Student: The target is a bacterial two-component system response regulator.

Target sequence: MGNSLDQVVLLLAEDDDDDYFITVDALKEIGLDQCVRRVKDGEDLMNYLLHNPPYESPDSSPVPDLIFLDLNMPKKDGREALKEIKANESLKKIPIIIFTTSNSPDDIASTYKYGANSYIQKPDSFDQFISLFQTVQNYWLDKVKLPTSKN

Starting minibinder: SMKEILLGLAIIFRILAIIVHKKDPDKKEEVKKYIKAGNALLSQAFGKEFDFDFSNEKDREQLREIYLKAGMPEEAADDHVEDLKEVAEELQ

Predicted complex (target, then binder):
């Protein structure tokens, strides 16, 4: 019965290879790195979700359970893709986490308006981001007992 | 800000709890761990203790208000909180 995490599909829409690998490394800390599939732009994202070429096979484009969406991508950017996903009755229920370098108030407000579940600005220090995942794994997800402190 | 990152991570772990529960209802201990992680991250984000039980209506309403203040649209917050209610009721 180890198949539930193996069946989870996390779709990462990210054009920057370094950000992709860093995000996968963070997910590895909580055992989810093998659940990740990647698209590199908003056009590729929509082809994946709609099963357009090259994603005609169900094995090539399993329905994602969660999308991590960078806003700044080539061809079709994440802002346009978000609008299209949330306007599509078949896709709009898929939770979307914005994960992007932009801290623009307009980007934050508009992506929530269009139905994003959360907005996370990519941190300046990737080491701190990985440390957060290590802390979660060590204190809350593994056999390490929760702190009993009254603090 | 670190508060917004922690809130985002808390939301991610709650979504993971929902996903894992739906795909393998027998994985109750893993789902409980994700719920605990979400509570702990939220507690750290706000500097106060949250130990939400999503079978409890008051706890669901408090979480919903946190999501709305963070910017989450009302429909998304309602759907997410309702999914957490279902998970909690099936966990016992």
């Amino acid at each position: 019965m180890g198949n539930s995490l193996d069946q989870v599909v996390l779709l990462l829409a990210e054009d920057d290879d370094d950000d992709y690998f860093i995000t996968v490394d963070a997910l590895k800390e909580i055992g989810l790195d093998q659940c990740v599939r990647r698209v590199k732009d908003g056009e590729d994202l929509m082809n994946y979700l709609l099963h357009n070429p090259p994603y005609e096979s169900p094995d090539s484009s399993p329905v994602p359970d969660l999308i991590f969406l960078d806003l700044n991508m080539p061809k079709k950017d994440g802002r346009e893709a978000l609008k299209e996903i949330k306007a599509n009755e078949s896709l709009k229920k898929i939770p979307i986490i914005i994960f992007t370098t932009s801290n623009s108030p307009d980007d934050i407000a508009s992506t929530y308006k269009y139905g994003a579940n959360s907005y996370i600005q990519k941190p300046d220090s990737f080491d701190q981001f990985i440390s957060l995942f290590q802390t979660v794994q060590n204190y809350w997800l593994d056999k390490v007992k929760l702190p009993t402190s009254k603090n | 800000s670190m508060k917004e990152i922690l809130l985002g991570l808390a939301i991610i772990f709650r979504i993971l709890a929902i996903i894992v529960h739906k795909k393998d209802p027998d994985k109750k201990e893993e789902v409980k761990k994700y719920i605990k992680a979400g509570n702990a991250l939220l507690s750290q984000a706000f500097g106060k203790e949250f130990d939400f039980d999503f079978s409890n209506e008051k706890d669901r309403e408090q979480l919903r208000e946190i999501y709305l203040k963070a910017g989450m649209p009302e429909e998304a917050a309602d759907d997410h909180v309702e999914d957490l209610k279902e998970v909690a009721e099936e966990l016992q």

Tutor: Every structure and effect here is predicted, and none is measured.

Student: In the first trial, what does L9N/K33Y/M72W do to affinity?

Tutor: It sharply reduces predicted affinity. Binder L9, in helix 1, lies against target L132 and F133, whereas asparagine meets F129 instead. Y33 makes no lasting contact, W72 adds target Y112 and a backbone hydrogen bond to N117, and the pose shifts. Putting a polar amide on a hydrophobic patch is a plausible cost, though no swap is isolated.

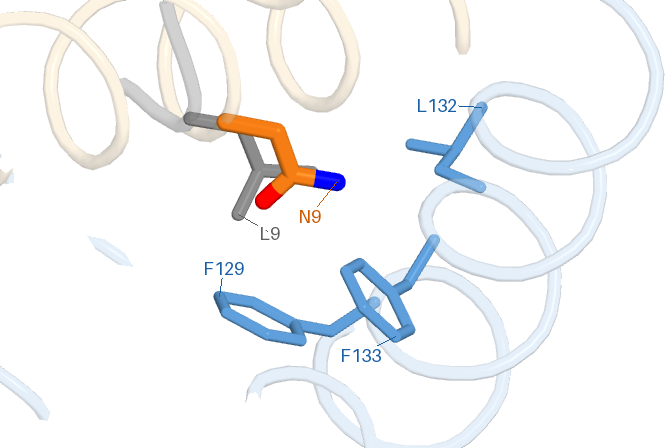
L9N beside target F129, L132 and F133, with the old side chain gray, the new one orange and target residues blue. Only one of the repeated predictions is pictured each time, with dashes for its possible hydrogen bonds; only those that persist from model to model count as bonds in the text.

Student: Identify the impact of M2I/I5M/G71M.

Tutor: Predicted binding strength is about the same. In helix 1, I2 keeps target L132 and adds Q128, while M5 settles against P123, F129 and L132. The binder's loop residue M71 reaches target I108, A109 and Y112. Extra contact brings no evident gain, and the start remains the incumbent.

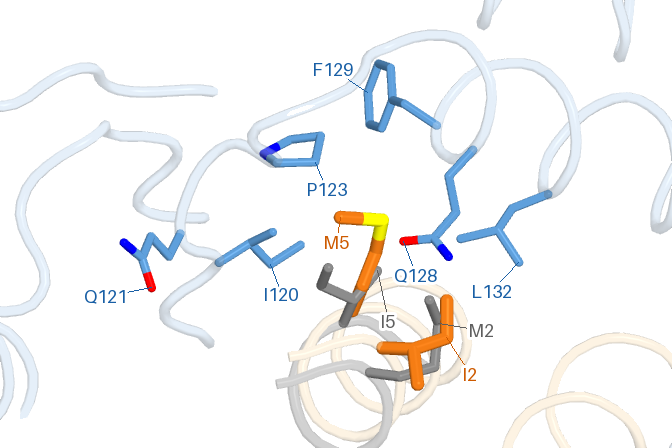
I5M and M2I with target P123, Q128, F129 and L132.

Student: What's the likely effect of L6I/L9M/G71Y?

Tutor: Likely a large loss in binding. M9 retains target L132 and F133, while I6 and Y71 firm up faint contacts with target L132 and Y112. The contacts don't explain this result.

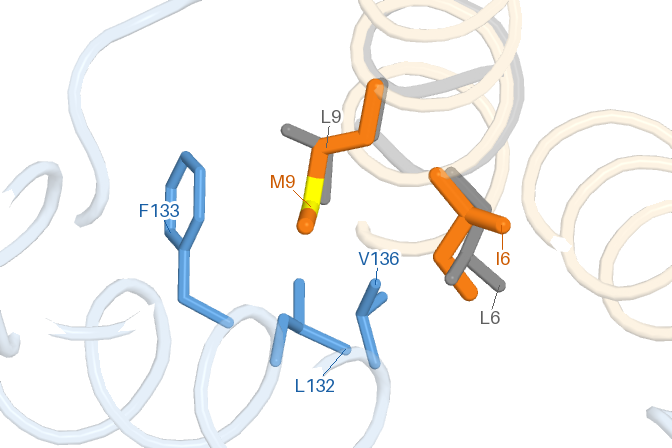
L9M and L6I near target L132, F133 and V136.

Student: What does G8D/K27D/Q44K do to affinity?

Tutor: It greatly reduces predicted affinity, leaving no reliable pose. Binder G8 sits close to target S118 and I120, where aspartate may crowd the interface and bury a charge. K27 only grazes the target's N-terminus and Q44 has no regular partner, so I suspect G8D most.

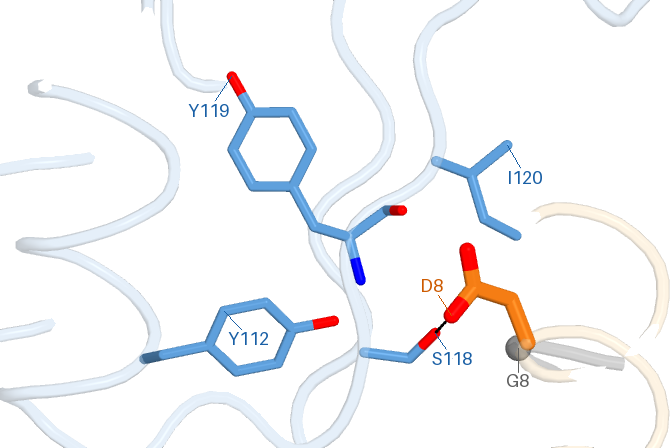
G8D near target S118, Y119 and I120.

Student: Identify the impact of I11T/A40G/M72R.

Tutor: Computed binding strength falls steeply. T11 touches target S118, and R72 keeps methionine's contact with N117 while hydrogen-bonding to its backbone. Binder P73 loses target G115, but helix 1 gains contacts, so the interface offers little explanation. Glycine at 40 might destabilize helix 2.

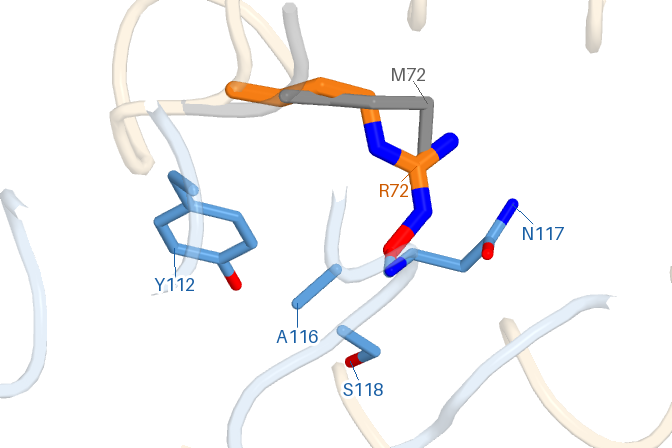
M72R with target Y112, A116, N117 and S118.

Student: What's the likely effect of K27N/A37I/A76V?

Tutor: Likely a gain, and this becomes the incumbent, with all three swaps carried forward. The binder's loop residue N27 hydrogen-bonds to target S4, which lysine only brushed. In helix 2, I37 offers target W140 more hydrophobic surface than alanine does. In helix 4, V76 rests against target G115 and N117, although binder P73 loses G115. Any of these swaps could contribute.

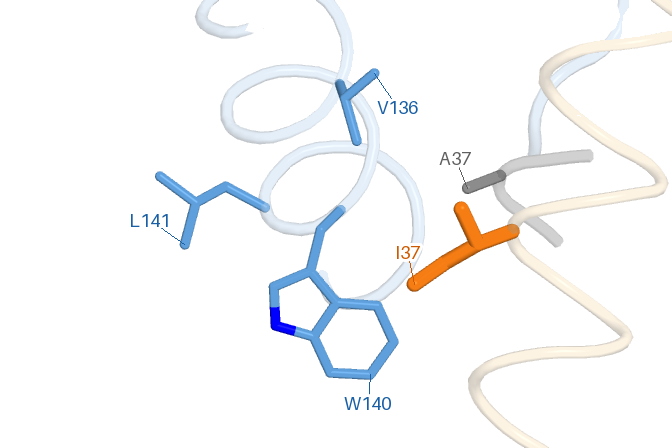
A37I beside target V136, W140 and L141.

Student: What does I19S/V20A/I37E do to affinity?

Tutor: Predicted affinity drops far below the incumbent's, with no dependable pose. Binder I19 covers target V8 and D65, V20 skims S4 and L5, and I37 meets W140. Shrinking the first two and charging the third probably strips away too much hydrophobic contact.

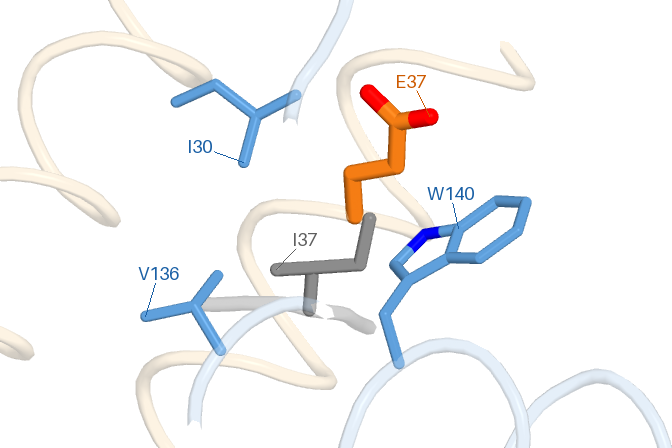
I37E near target I30, V136 and W140.

Student: Identify the impact of D24N/Q44G/V76E.

Tutor: Modelled binding strength decreases. N24 loses the incumbent's hydrogen bond from that position to target S4, and G44 gives up target Y139. E76 forms a salt bridge with target K86 but leaves N117, and the pose moves. The new charge pair apparently cannot offset the other changes.

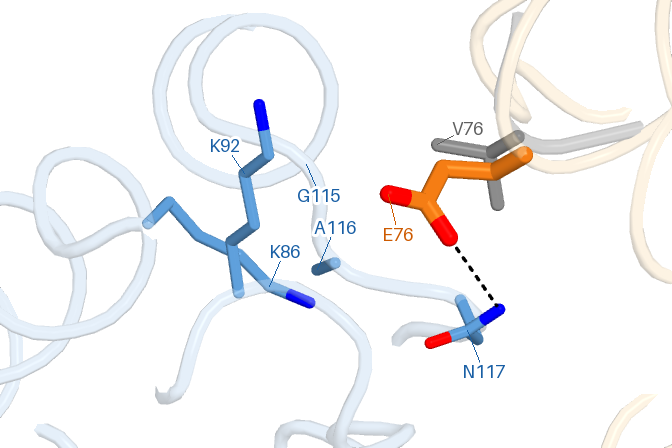
V76E with target K86, G115 and N117.

Student: What's the likely effect of I12V/K48Y/G71Y?

Tutor: Likely no real change, so the incumbent stays. The smaller V12 still reaches target F68 and I97, Y48 finds no steady partner, and Y71 leans on target Y112. The pose shifts, trading some contacts for others. G71Y is tolerated here, which suggests L6I or L9M matters more in its earlier combination.

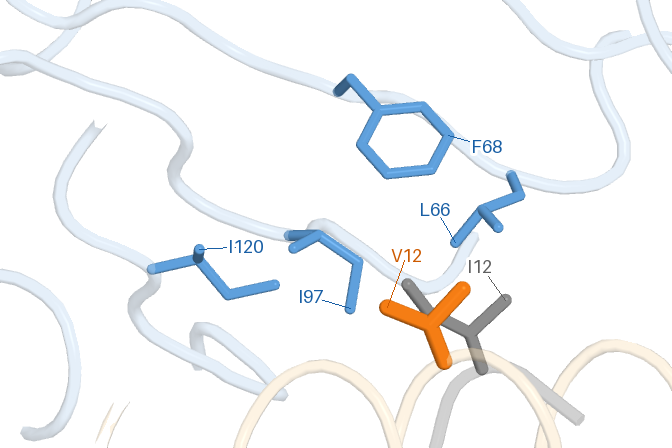
I12V among target L66, F68, I97 and I120.

Student: What does L16E/V20I/Y34L do to affinity?

Tutor: It reduces predicted affinity severely, and no convincing pose emerges. Binder L16 lies against target L32, a poor environment for a carboxylate. V20I is conservative, but Y34L also removes a ring resting on target L5, so the blame may be shared.

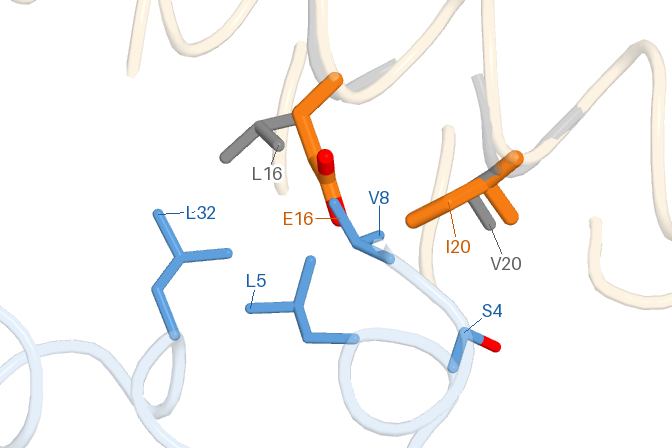
L16E and V20I, laid onto the incumbent's pose, near target S4, L5, V8 and L32.

Student: Identify the impact of I5Y/I37H/G47L.

Tutor: Binding strength is predicted to decrease. Y5 keeps target L132, adds I120 and P123, and hydrogen-bonds to the Q121 backbone. H37 stays on target W140 and adds a hydrogen bond, while L47 has no lasting contact. These gains don't explain the decline. Perhaps the polar groups cost more to take out of water than they return.

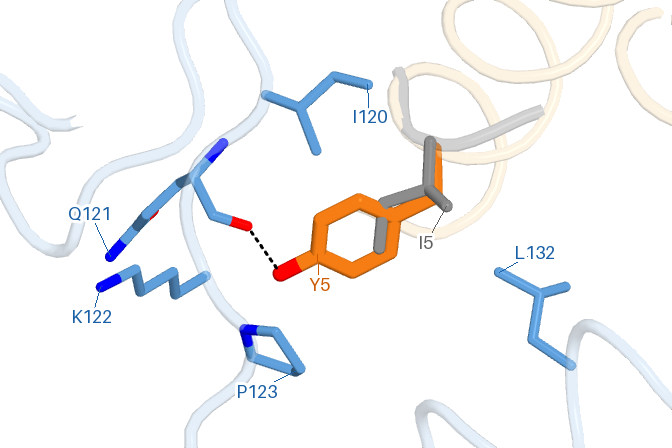
I5Y with target I120, Q121, P123 and L132.

Student: What's the likely effect of L16Q/Q44E/G47K?

Tutor: Likely a large loss, with no trustworthy pose. Binder Q44 touches target Y139, and G47 has no regular partner. Both polar replacements for binder L16 accompany a collapse, suggesting that target L32 needs a hydrophobic neighbor and that even an uncharged amide fits poorly.

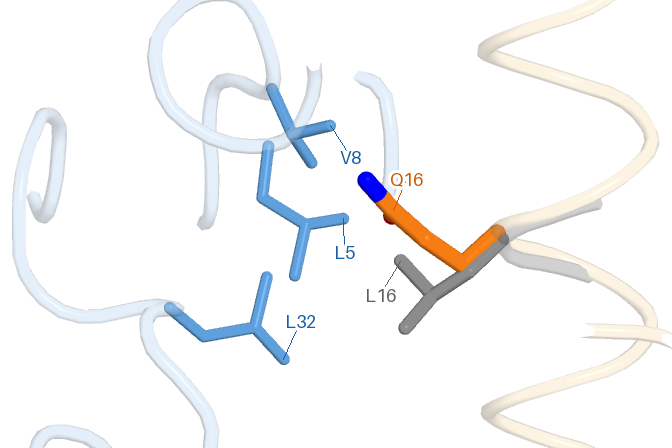
L16Q, laid onto the incumbent's pose, near target L5, V8 and L32.

Student: What does F13M/K48F/M72A do to affinity?

Tutor: It cuts predicted affinity heavily. Binder F13 spans target I30 and V136, but methionine holds only I30. A72 loses target N117, F48 makes no stable contact, and the pose shifts. Losing the broad ring, the loop's methionine or both could account for this.

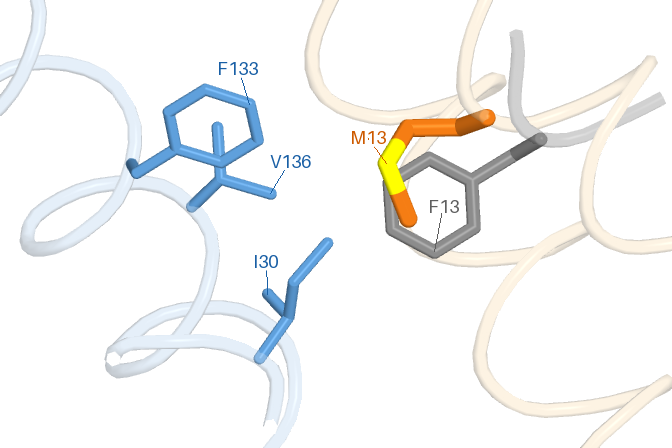
F13M beside target I30, F133 and V136.

Student: Identify the impact of G8A/K33Y/K48E.

Tutor: Predicted binding strength is essentially unaffected, and the incumbent stands. A8 fits against target I120, so there seems to be room for a methyl group. Y33 keeps target W140 and hydrogen-bonds to its backbone, while E48 has no steady partner. Binder I12 loses target F68, among other changes that may cancel the gains.

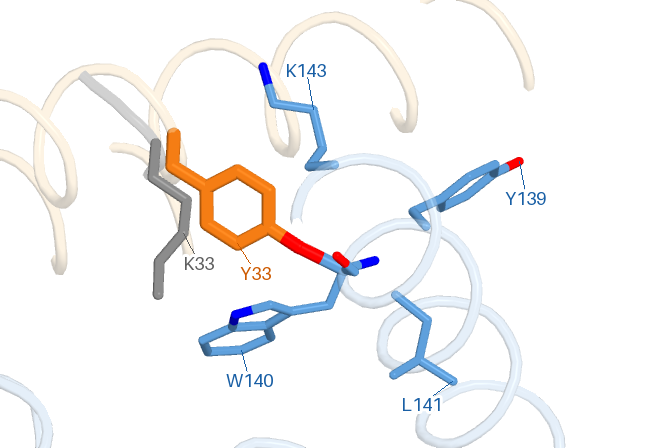
K33Y with target Y139, W140 and K143.

Student: What's the likely effect of Y34F/Q44E/P73S?

Tutor: Likely a gain, making this the new incumbent. Without tyrosine's hydroxyl, F34 keeps target L5 and also reaches W140. E44 lets go of target Y139, and S73 only grazes Y112. The ring's better hydrophobic fit is a plausible cause, though not isolated. Q44E's presence here also strengthens the case against L16Q.

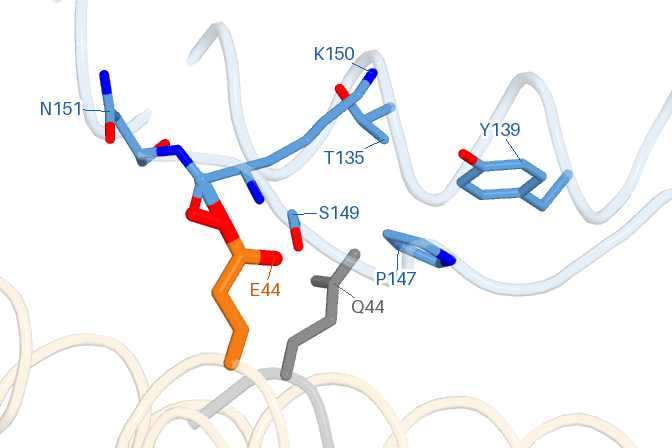
Q44E near target T135, Y139 and K150.

Student: Which design is best overall?

Tutor: This last one, which carries K27N/Y34F/A37I/Q44E/P73S/A76V. It is predicted to bind better than the start, with a confidently modelled interface.

Final sequence: SMKEILLGLAIIFRILAIIVHKKDPDNKEEVKKFIKIGNALLSEAFGKEFDFDFSNEKDREQLREIYLKAGMSEEVADDHVEDLKEVAEELQ

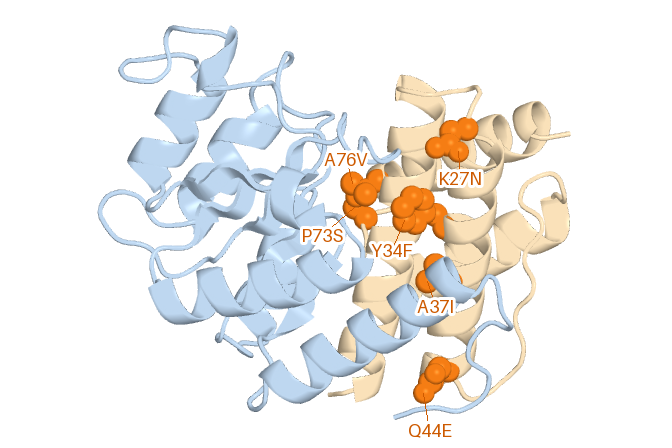
The final complex, with the target pale blue, the binder pale orange and side chains that differ from the start as orange spheres.

Student: What does this target want from a binder?

Tutor: The predictions favor a hydrophobic face on helix 1. Binder I5, L6 and L9 cover target L132, with F129 and F133 alongside. I12 meets target F68 and I97, F13 spans I30 and V136, and I15, L16 and I19 cover L66, L32 and V8 respectively. Position 8 seems best kept small, and valine appears tolerable at 12.

On helix 2, they favor nonpolar side chains like F34 and I37 against target W140. Binder M72 and V76 sit against target N117, and every trial replacing M72 fares much worse, always alongside other swaps. Polar contacts complete the interface: binder K23 and D79 form salt bridges with target D65 and K93, and N27 hydrogen-bonds to target S4.

The predictions argue against polar residues at binder positions 9, 16, 19 and 37, a charge at 8, and giving up the ring at 13. They also caution against assuming that an added hydrogen bond or salt bridge improves a design.